Interviewer: The target is bacterial Immunity protein 22: MEIVYLIKKKMNKIKIWIGTFEGTNEEFQSYFDEDNNCLFCKDINEEEYDPDFIGIIPLFDRVLDVEFLAKETPLGAKNRTLLVEKCKEMGIYQGNAVFFYSGDTRDIVEGEIFNQLVYVGQYDL

The starting minibinder is: RPWWRDPEGYELYKRARDLAVKILDAHERGEPVTLSADERRLADYLLENPGAIRGPRFLRPAIALVR

Here is the predicted structure of the unmutated complex.
Amino acid sequence: MEIVYLIKKKMNKIKIWIGTFEGTNEEFQSYFDEDNNCLFCKDINEEEYDPDFIGIIPLFDRVLDVEFLAKETPLGAKNRTLLVEKCKEMGIYQGNAVFFYSGDTRDIVEGEIFNQLVYVGQYDL
Amino acid sequence: RPWWRDPEGYELYKRARDLAVKILDAHERGEPVTLSADERRLADYLLENPGAIRGPRFLRPAIALVR
């Protein structure tokens, strides 16, 4: 019973940010450090985030087509196609960074900038 | 240490993500999934060790569909 409930909860949505981060991977990842001001916490308006529900892809050393960035996400083929289409609609064709989160946040508007990356919406897993 | 700061952890994430996506894609099509021996071993490992991948715990419910 609990596994079925967790599966239904996990079929919920995940928020995705994609873009180009200017800096080192250390600088990119420091945004998520809970011990040092937790800038991500502030941007989602929470005192903490759930590290069991975040994915932070190590910063790539070059700019890649958005199709390649989408493959780093846990989305299935259909929803990954929707992600790519949304990115292109927003003018995002390339980047070097992606992260995603399925825990609690405030309402976030598509186009908002978190850690130099663009919030590109919420997607079904 | 989180998986995204550990090369072995990141490789494990990538393998777990690929497995979960394969399972979810088959499930969405209403089709049975065929796992290789390596894929089955990974699935069993992740289901038996709930702390194996810190961070993307949302992958485990998808992987459980293959039980």
């Amino acid at each position: 019973m609990e596994i079925v409930y967790l599966i239904k909860k996990k079929m919920n949505k995940i928020k995705i940010w994609i873009g180009t981060f200017e800096g080192t991977n250390e600088e990119f990842q420091s945004y998520f450090d809970e011990d040092n001001n937790c800038l991500f916490c502030k941007d989602i308006n929470e005192e903490e985030y759930d590290p069991d529900f975040i994915g932070i892809i190590p910063l790539f050393d070059r700019v890649l087509d958005v199709e390649f960035l989408a493959k780093e996400t846990p989305l299935g083929a259909k929803n990954r196609t929707l992600l790519v289409e949304k990115c292109k609609e927003m003018g995002i064709y390339q980047g070097n960074a992606v992260f995603f989160y399925s825990g609690d946040t405030r309402d976030i508007v598509e186009g908002e900038i978190f850690n130099q990356l663009v919030y590109v919406g919420q997607y079904d897993l | 240490r989180p998986w995204w700061r550990d090369p072995e952890g990141y490789e494990l994430y990538k393998r777990a993500r690929d497995l979960a996506v394969k399972i979810l894609d088959a499930h969405e099509r209403g089709e049975p999934v065929t796992l290789s021996a390596d894929e089955r071993r990974l699935a069993d490992y992740l289901l038996e060790n709930p702390g194996a991948i810190r961070g993307p715990r949302f992958l485990r419910p998808a992987i459980a569909l293959v039980r």

All structures and binding outcomes here are computed, not measured.

What happens to predicted affinity when R17I+L59M is introduced into the binder?

Designer: It falls sharply. Binder R17 forms a salt bridge with target E72, hydrogen-bonds to the target backbone at K71 and E72, and lies along E72 to P74. Binder L59 only grazes target P74. The variant has no reliable bound model. Isoleucine cannot make arginine's polar contacts, a likely cause, though this round doesn't separate the mutations.

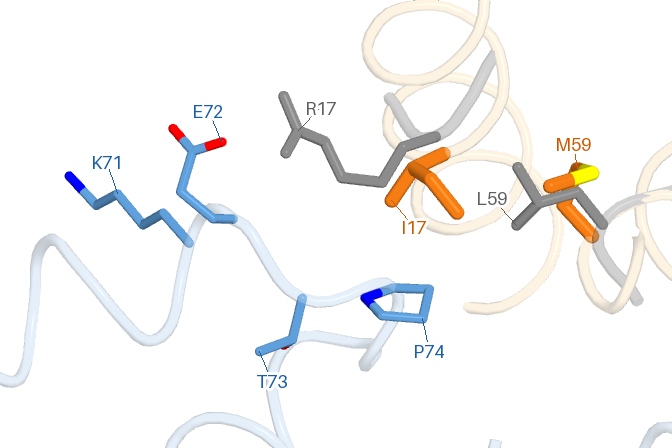
R17I+L59M overlaid on the earlier pose, with old side chains gray, new ones orange, and target K71, E72, T73 and P74 blue. In every panel, a dashed line is a polar contact in that particular model; a bond that most other predictions lack is treated as absent in the text.

Interviewer: Does R17P enhance predicted binding?

Designer: No, it greatly reduces it, and the binder's placement becomes uncertain. Proline probably forfeits the same arginine contacts, and may also distort the binder's first helix.

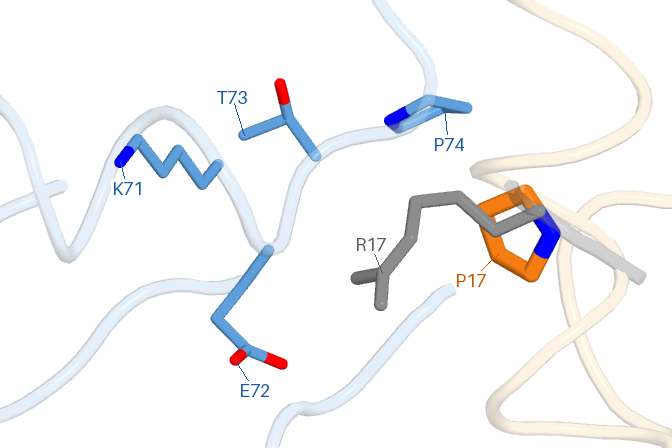
R17P overlaid on the earlier pose, beside target K71 to P74.

Interviewer: Your verdict on Y13V: tighter, looser or the same?

Designer: Much looser, in the prediction. From the first helix, binder Y13 rests against target I57 and hydrogen-bonds to the backbone of target E72. Valine has neither the reach nor the hydroxyl, which may be why no convincing complex emerges.

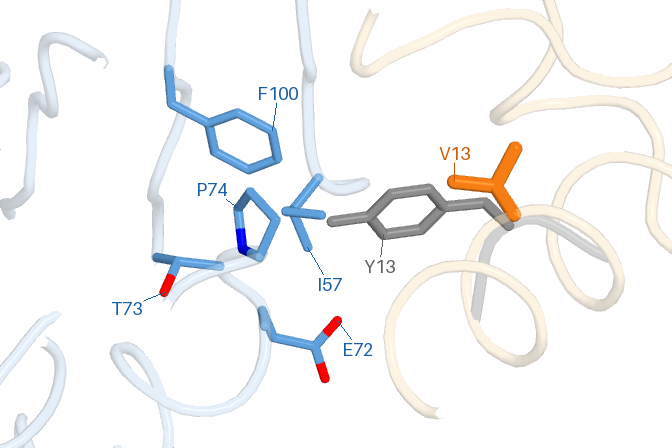
Y13V overlaid on the earlier pose, near target I57, E72 and F100.

Interviewer: Explain what W3Y does to binding.

Designer: It severely impairs predicted binding. Binder W3 sits in a loop, covering target G55, I56 and I57. With tyrosine the binder cannot be placed reliably, suggesting that this stretch needs tryptophan's broader ring system.

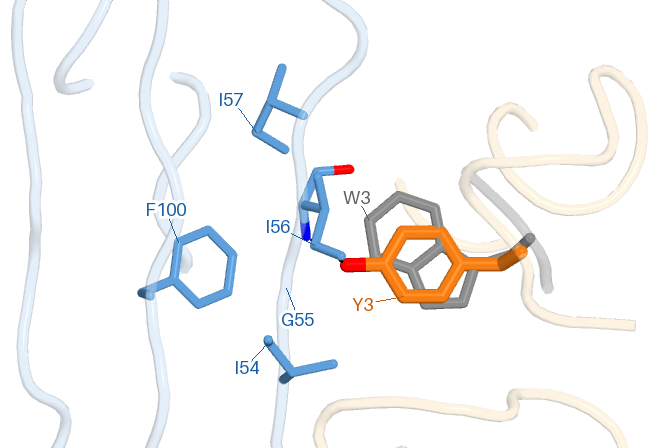
W3Y beside target G55, I56 and I57.

Interviewer: Weaker or stronger: the binder with F58Y?

Designer: Weaker, as modelled. Binder F58, in the third helix, sits among the nonpolar target residues F53, P74 and F100. The added hydroxyl may be hard to accommodate in this design, but there is no dependable structure to check.

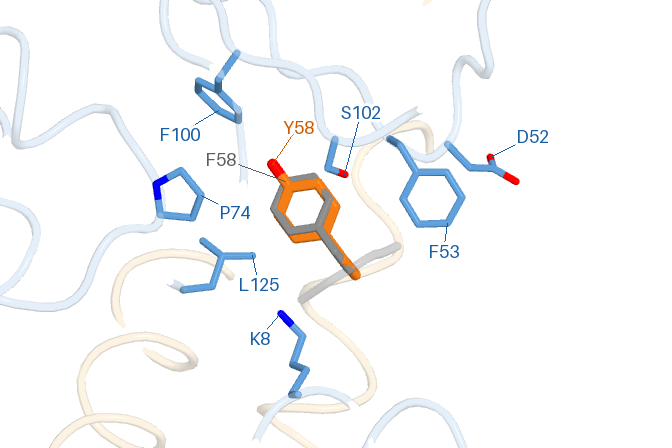
F58Y near target F53, P74 and F100.

Interviewer: What happens to affinity with R17V?

Designer: Predicted affinity drops steeply, leaving no clear binding arrangement. Like isoleucine and proline, valine offers no charge or side-chain hydrogen bonds to target K71 and E72, the likely shared problem. The starting sequence remains the best design so far.

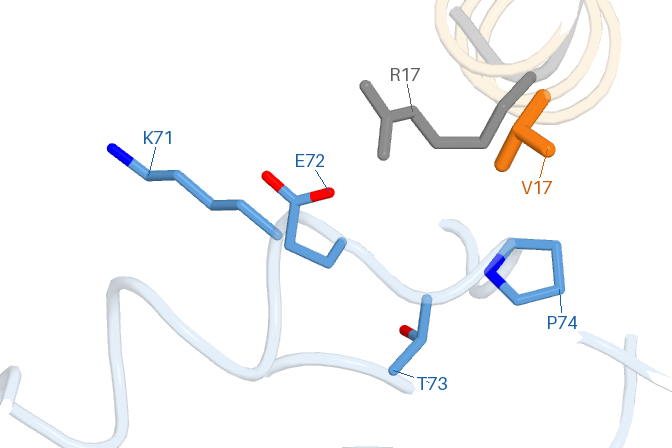
R17V overlaid on the earlier pose, beside target K71 to P74.

Interviewer: Does P56M+R57K enhance binding?

Designer: Yes, predicted binding improves greatly, making this the best design so far. Binder loop position 56 only brushes target D52, before and after. At binder position 57, lysine keeps arginine's salt bridge and backbone hydrogen bond with target D52, and adds contact with target F53. That contact may help, as may freeing the loop from proline's constraint, but neither mutation can be credited alone.

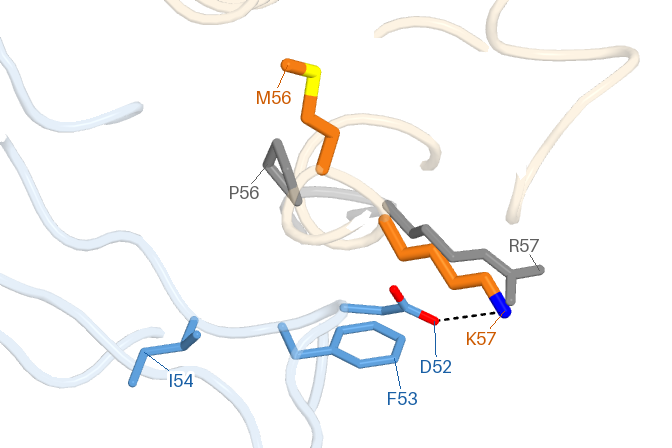
P56M+R57K beside target D52, F53 and I54.

Interviewer: And F58Y on this background: tighter, looser or the same?

Designer: Tighter, by prediction, so it joins the best design so far. Here binder F58 touches target F53, I54, G55, P74 and F100. Tyrosine trades target G55 for target I14, while binder V21 loses contact with target P74. The same mutation hurt earlier, so the changed neighbours probably let the ring settle differently. A substitution's value can depend on its surroundings.

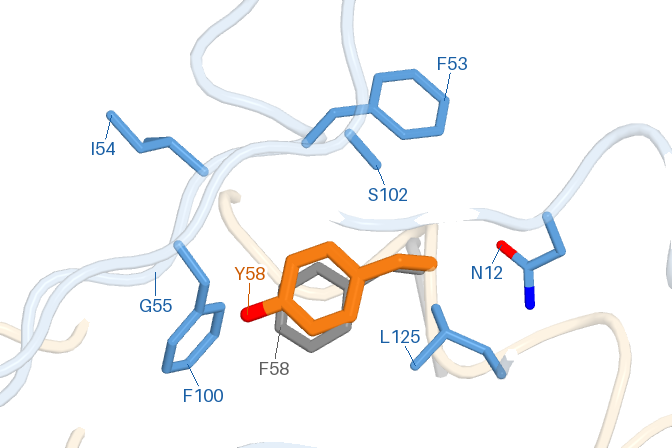
F58Y near target F53, I54, G55 and F100.

Interviewer: Explain what D25K does.

Designer: It badly impairs modelled binding. Binder D25, in the first helix, lies against target G76 and hydrogen-bonds to the backbone of target A77. Aspartate can accept a bond from a backbone NH and lysine cannot, which could explain why the variant has no trustworthy placement.

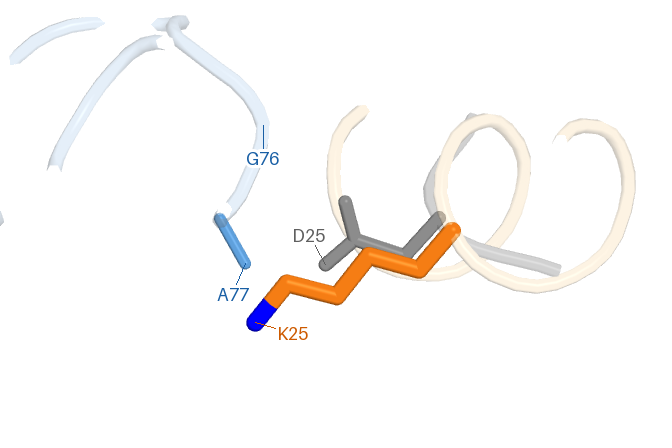
D25K overlaid on the earlier pose, beside target G76 and A77.

Interviewer: Weaker or stronger with T34E?

Designer: Neither: predicted binding is about the same. This binder loop position makes no lasting target contact with either side chain, and the mutation isn't kept.

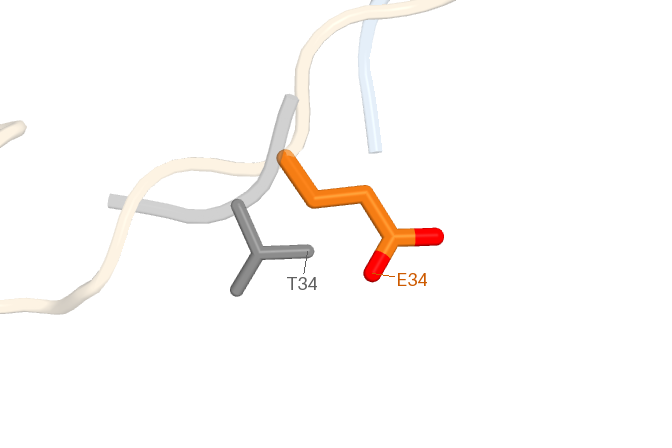
T34E, with no target residue close enough to draw.

Interviewer: What happens to affinity with Y10F+Y58F?

Designer: Computed affinity falls a long way. Binder position 10, in the first helix, still touches target I57 and P58 but loses its hydrogen bond to target E72. Binder position 58 swaps target I14 back for G55. Binder V21 regains target P74, while binder M56 loses a backbone hydrogen bond it has by now formed with target D52. Reversing a helpful mutation probably costs something; the share due to Y10F isn't isolated.

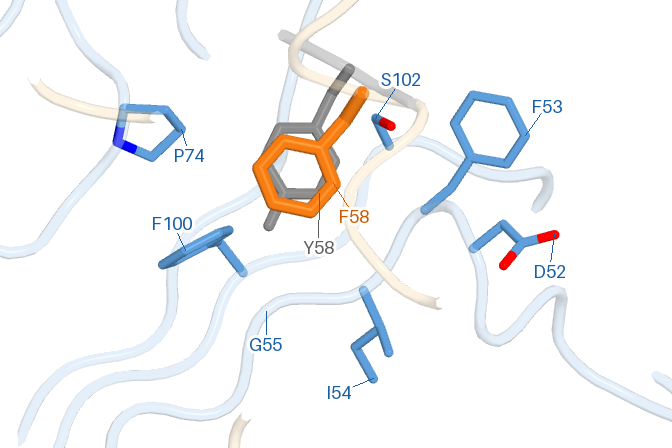
Y58F near target F53, I54, P74 and F100.

Interviewer: Does R5W+R17Q enhance binding?

Designer: No, predicted binding is much reduced. Binder R5, in the opening loop, gives up its salt bridge with target D33, and tryptophan merely skims target Q29. Binder Q17 keeps contact with target P74 and the bond to target E72's backbone, but loses the salt bridge and the bond to target K71. Binder W4 also loses its backbone bond to target Q29. Binder K14 now pairs with target E72, and binder V21 meets target P74 and L75, apparently without making up for the losses.

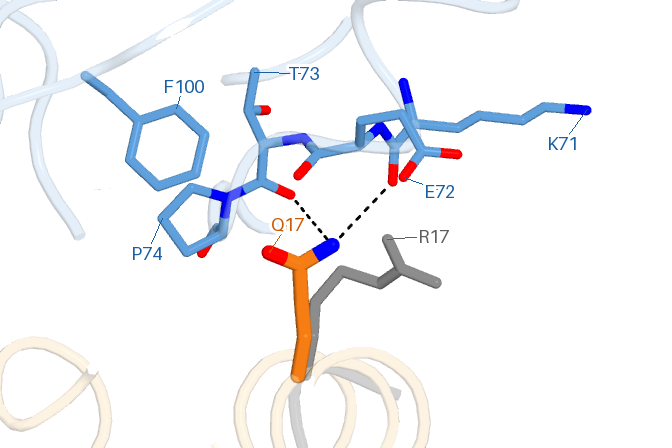
R17Q near target K71 to P74 and F100.

Interviewer: Your verdict on R17V+Y58W?

Designer: Far looser in the prediction, with no credible bound arrangement. R17V was already very damaging alone, so this round cannot tell us whether tryptophan fits where binder Y58 meets target F53 and F100.

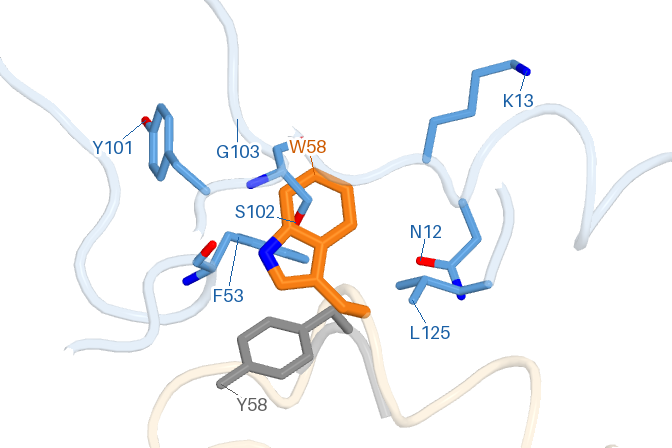
Y58W overlaid on the earlier pose, near target N12, F53 and S102.

Interviewer: Explain what M56L does.

Designer: It enhances predicted binding and becomes part of the best design so far. Both binder residues make the same backbone hydrogen bond with target D52, so the contacts don't explain the gain.

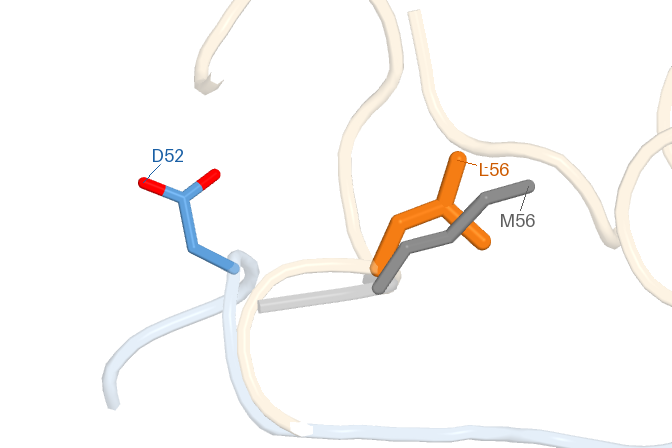
M56L beside target D52.

Interviewer: Weaker or stronger with K14R+Y58E?

Designer: Weaker, as computed. Binder K14 has no persistent target contact, whereas arginine reaches from the first helix to form a salt bridge with target E72. Glutamate at binder position 58 retains target F53 and F100 but loses I14, I54 and P74, and binder L56 loses its backbone bond to target D52. Putting a charge in place of a ring on this nonpolar patch plausibly outweighs the new bridge.

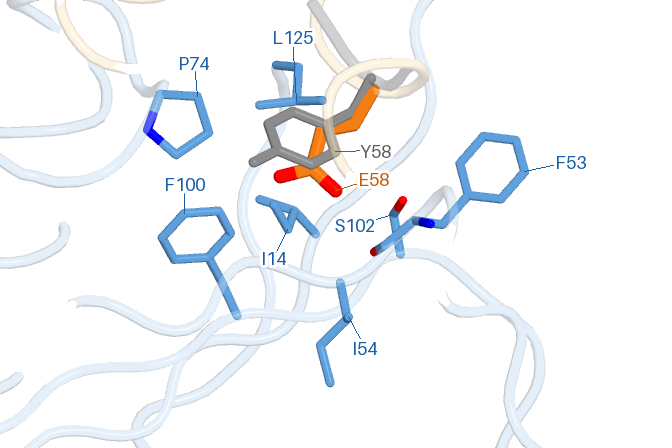
Y58E near target I14, F53, I54, P74 and F100.

Interviewer: What happens to affinity with H27Y?

Designer: Predicted affinity holds roughly steady, so the mutation isn't kept. Binder H27, in the first helix, has no stable target contact. Tyrosine touches target L6 and K9 and hydrogen-bonds to the latter's backbone, but extra contacts need not bring a net gain.

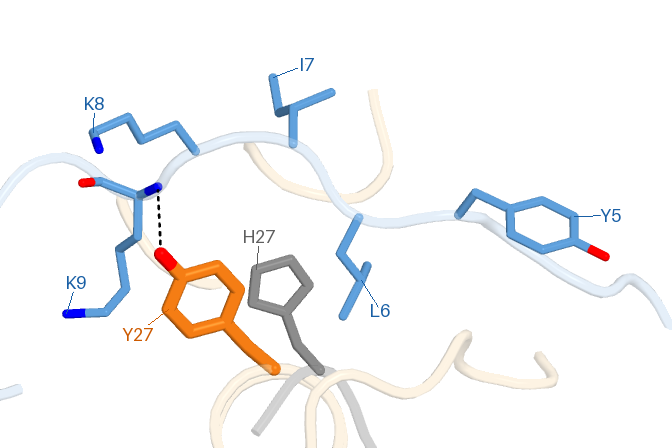
H27Y beside target Y5 to K9.

Interviewer: Which design is best overall?

Designer: The one carrying P56L+R57K+F58Y, which has a confidently modelled interface and is predicted to bind far better than the start: RPWWRDPEGYELYKRARDLAVKILDAHERGEPVTLSADERRLADYLLENPGAIRGLKYLRPAIALVR

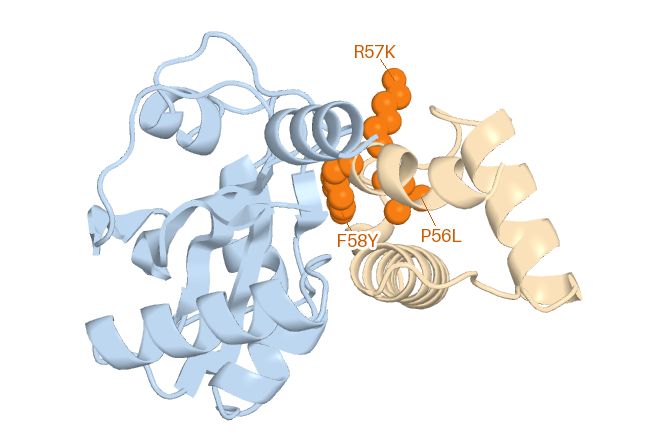
The whole final complex, with the target pale blue, the binder pale orange, and side chains that differ from the start as orange spheres.

Interviewer: What does this target want from a binder?

Designer: The predictions favor tryptophan at binder position 3, covering target G55 to I57. Along the first helix, they favor binder Y13 and R17, and probably Y10, supplying polar contacts around target E72, with binder D25 bonding to the backbone of target A77.

Near target D52 and F53, they favor leucine at binder position 56 alongside a positive residue at 57, here lysine, both making backbone hydrogen bonds. Binder position 58 suits an aromatic ring against target F53, P74 and F100: phenylalanine beside the original neighbours, tyrosine once those have changed.

They argue against removing arginine at binder position 17, shrinking the aromatics at 3 or 13, reversing the charge at 25 and, less certainly, placing a charge at 58.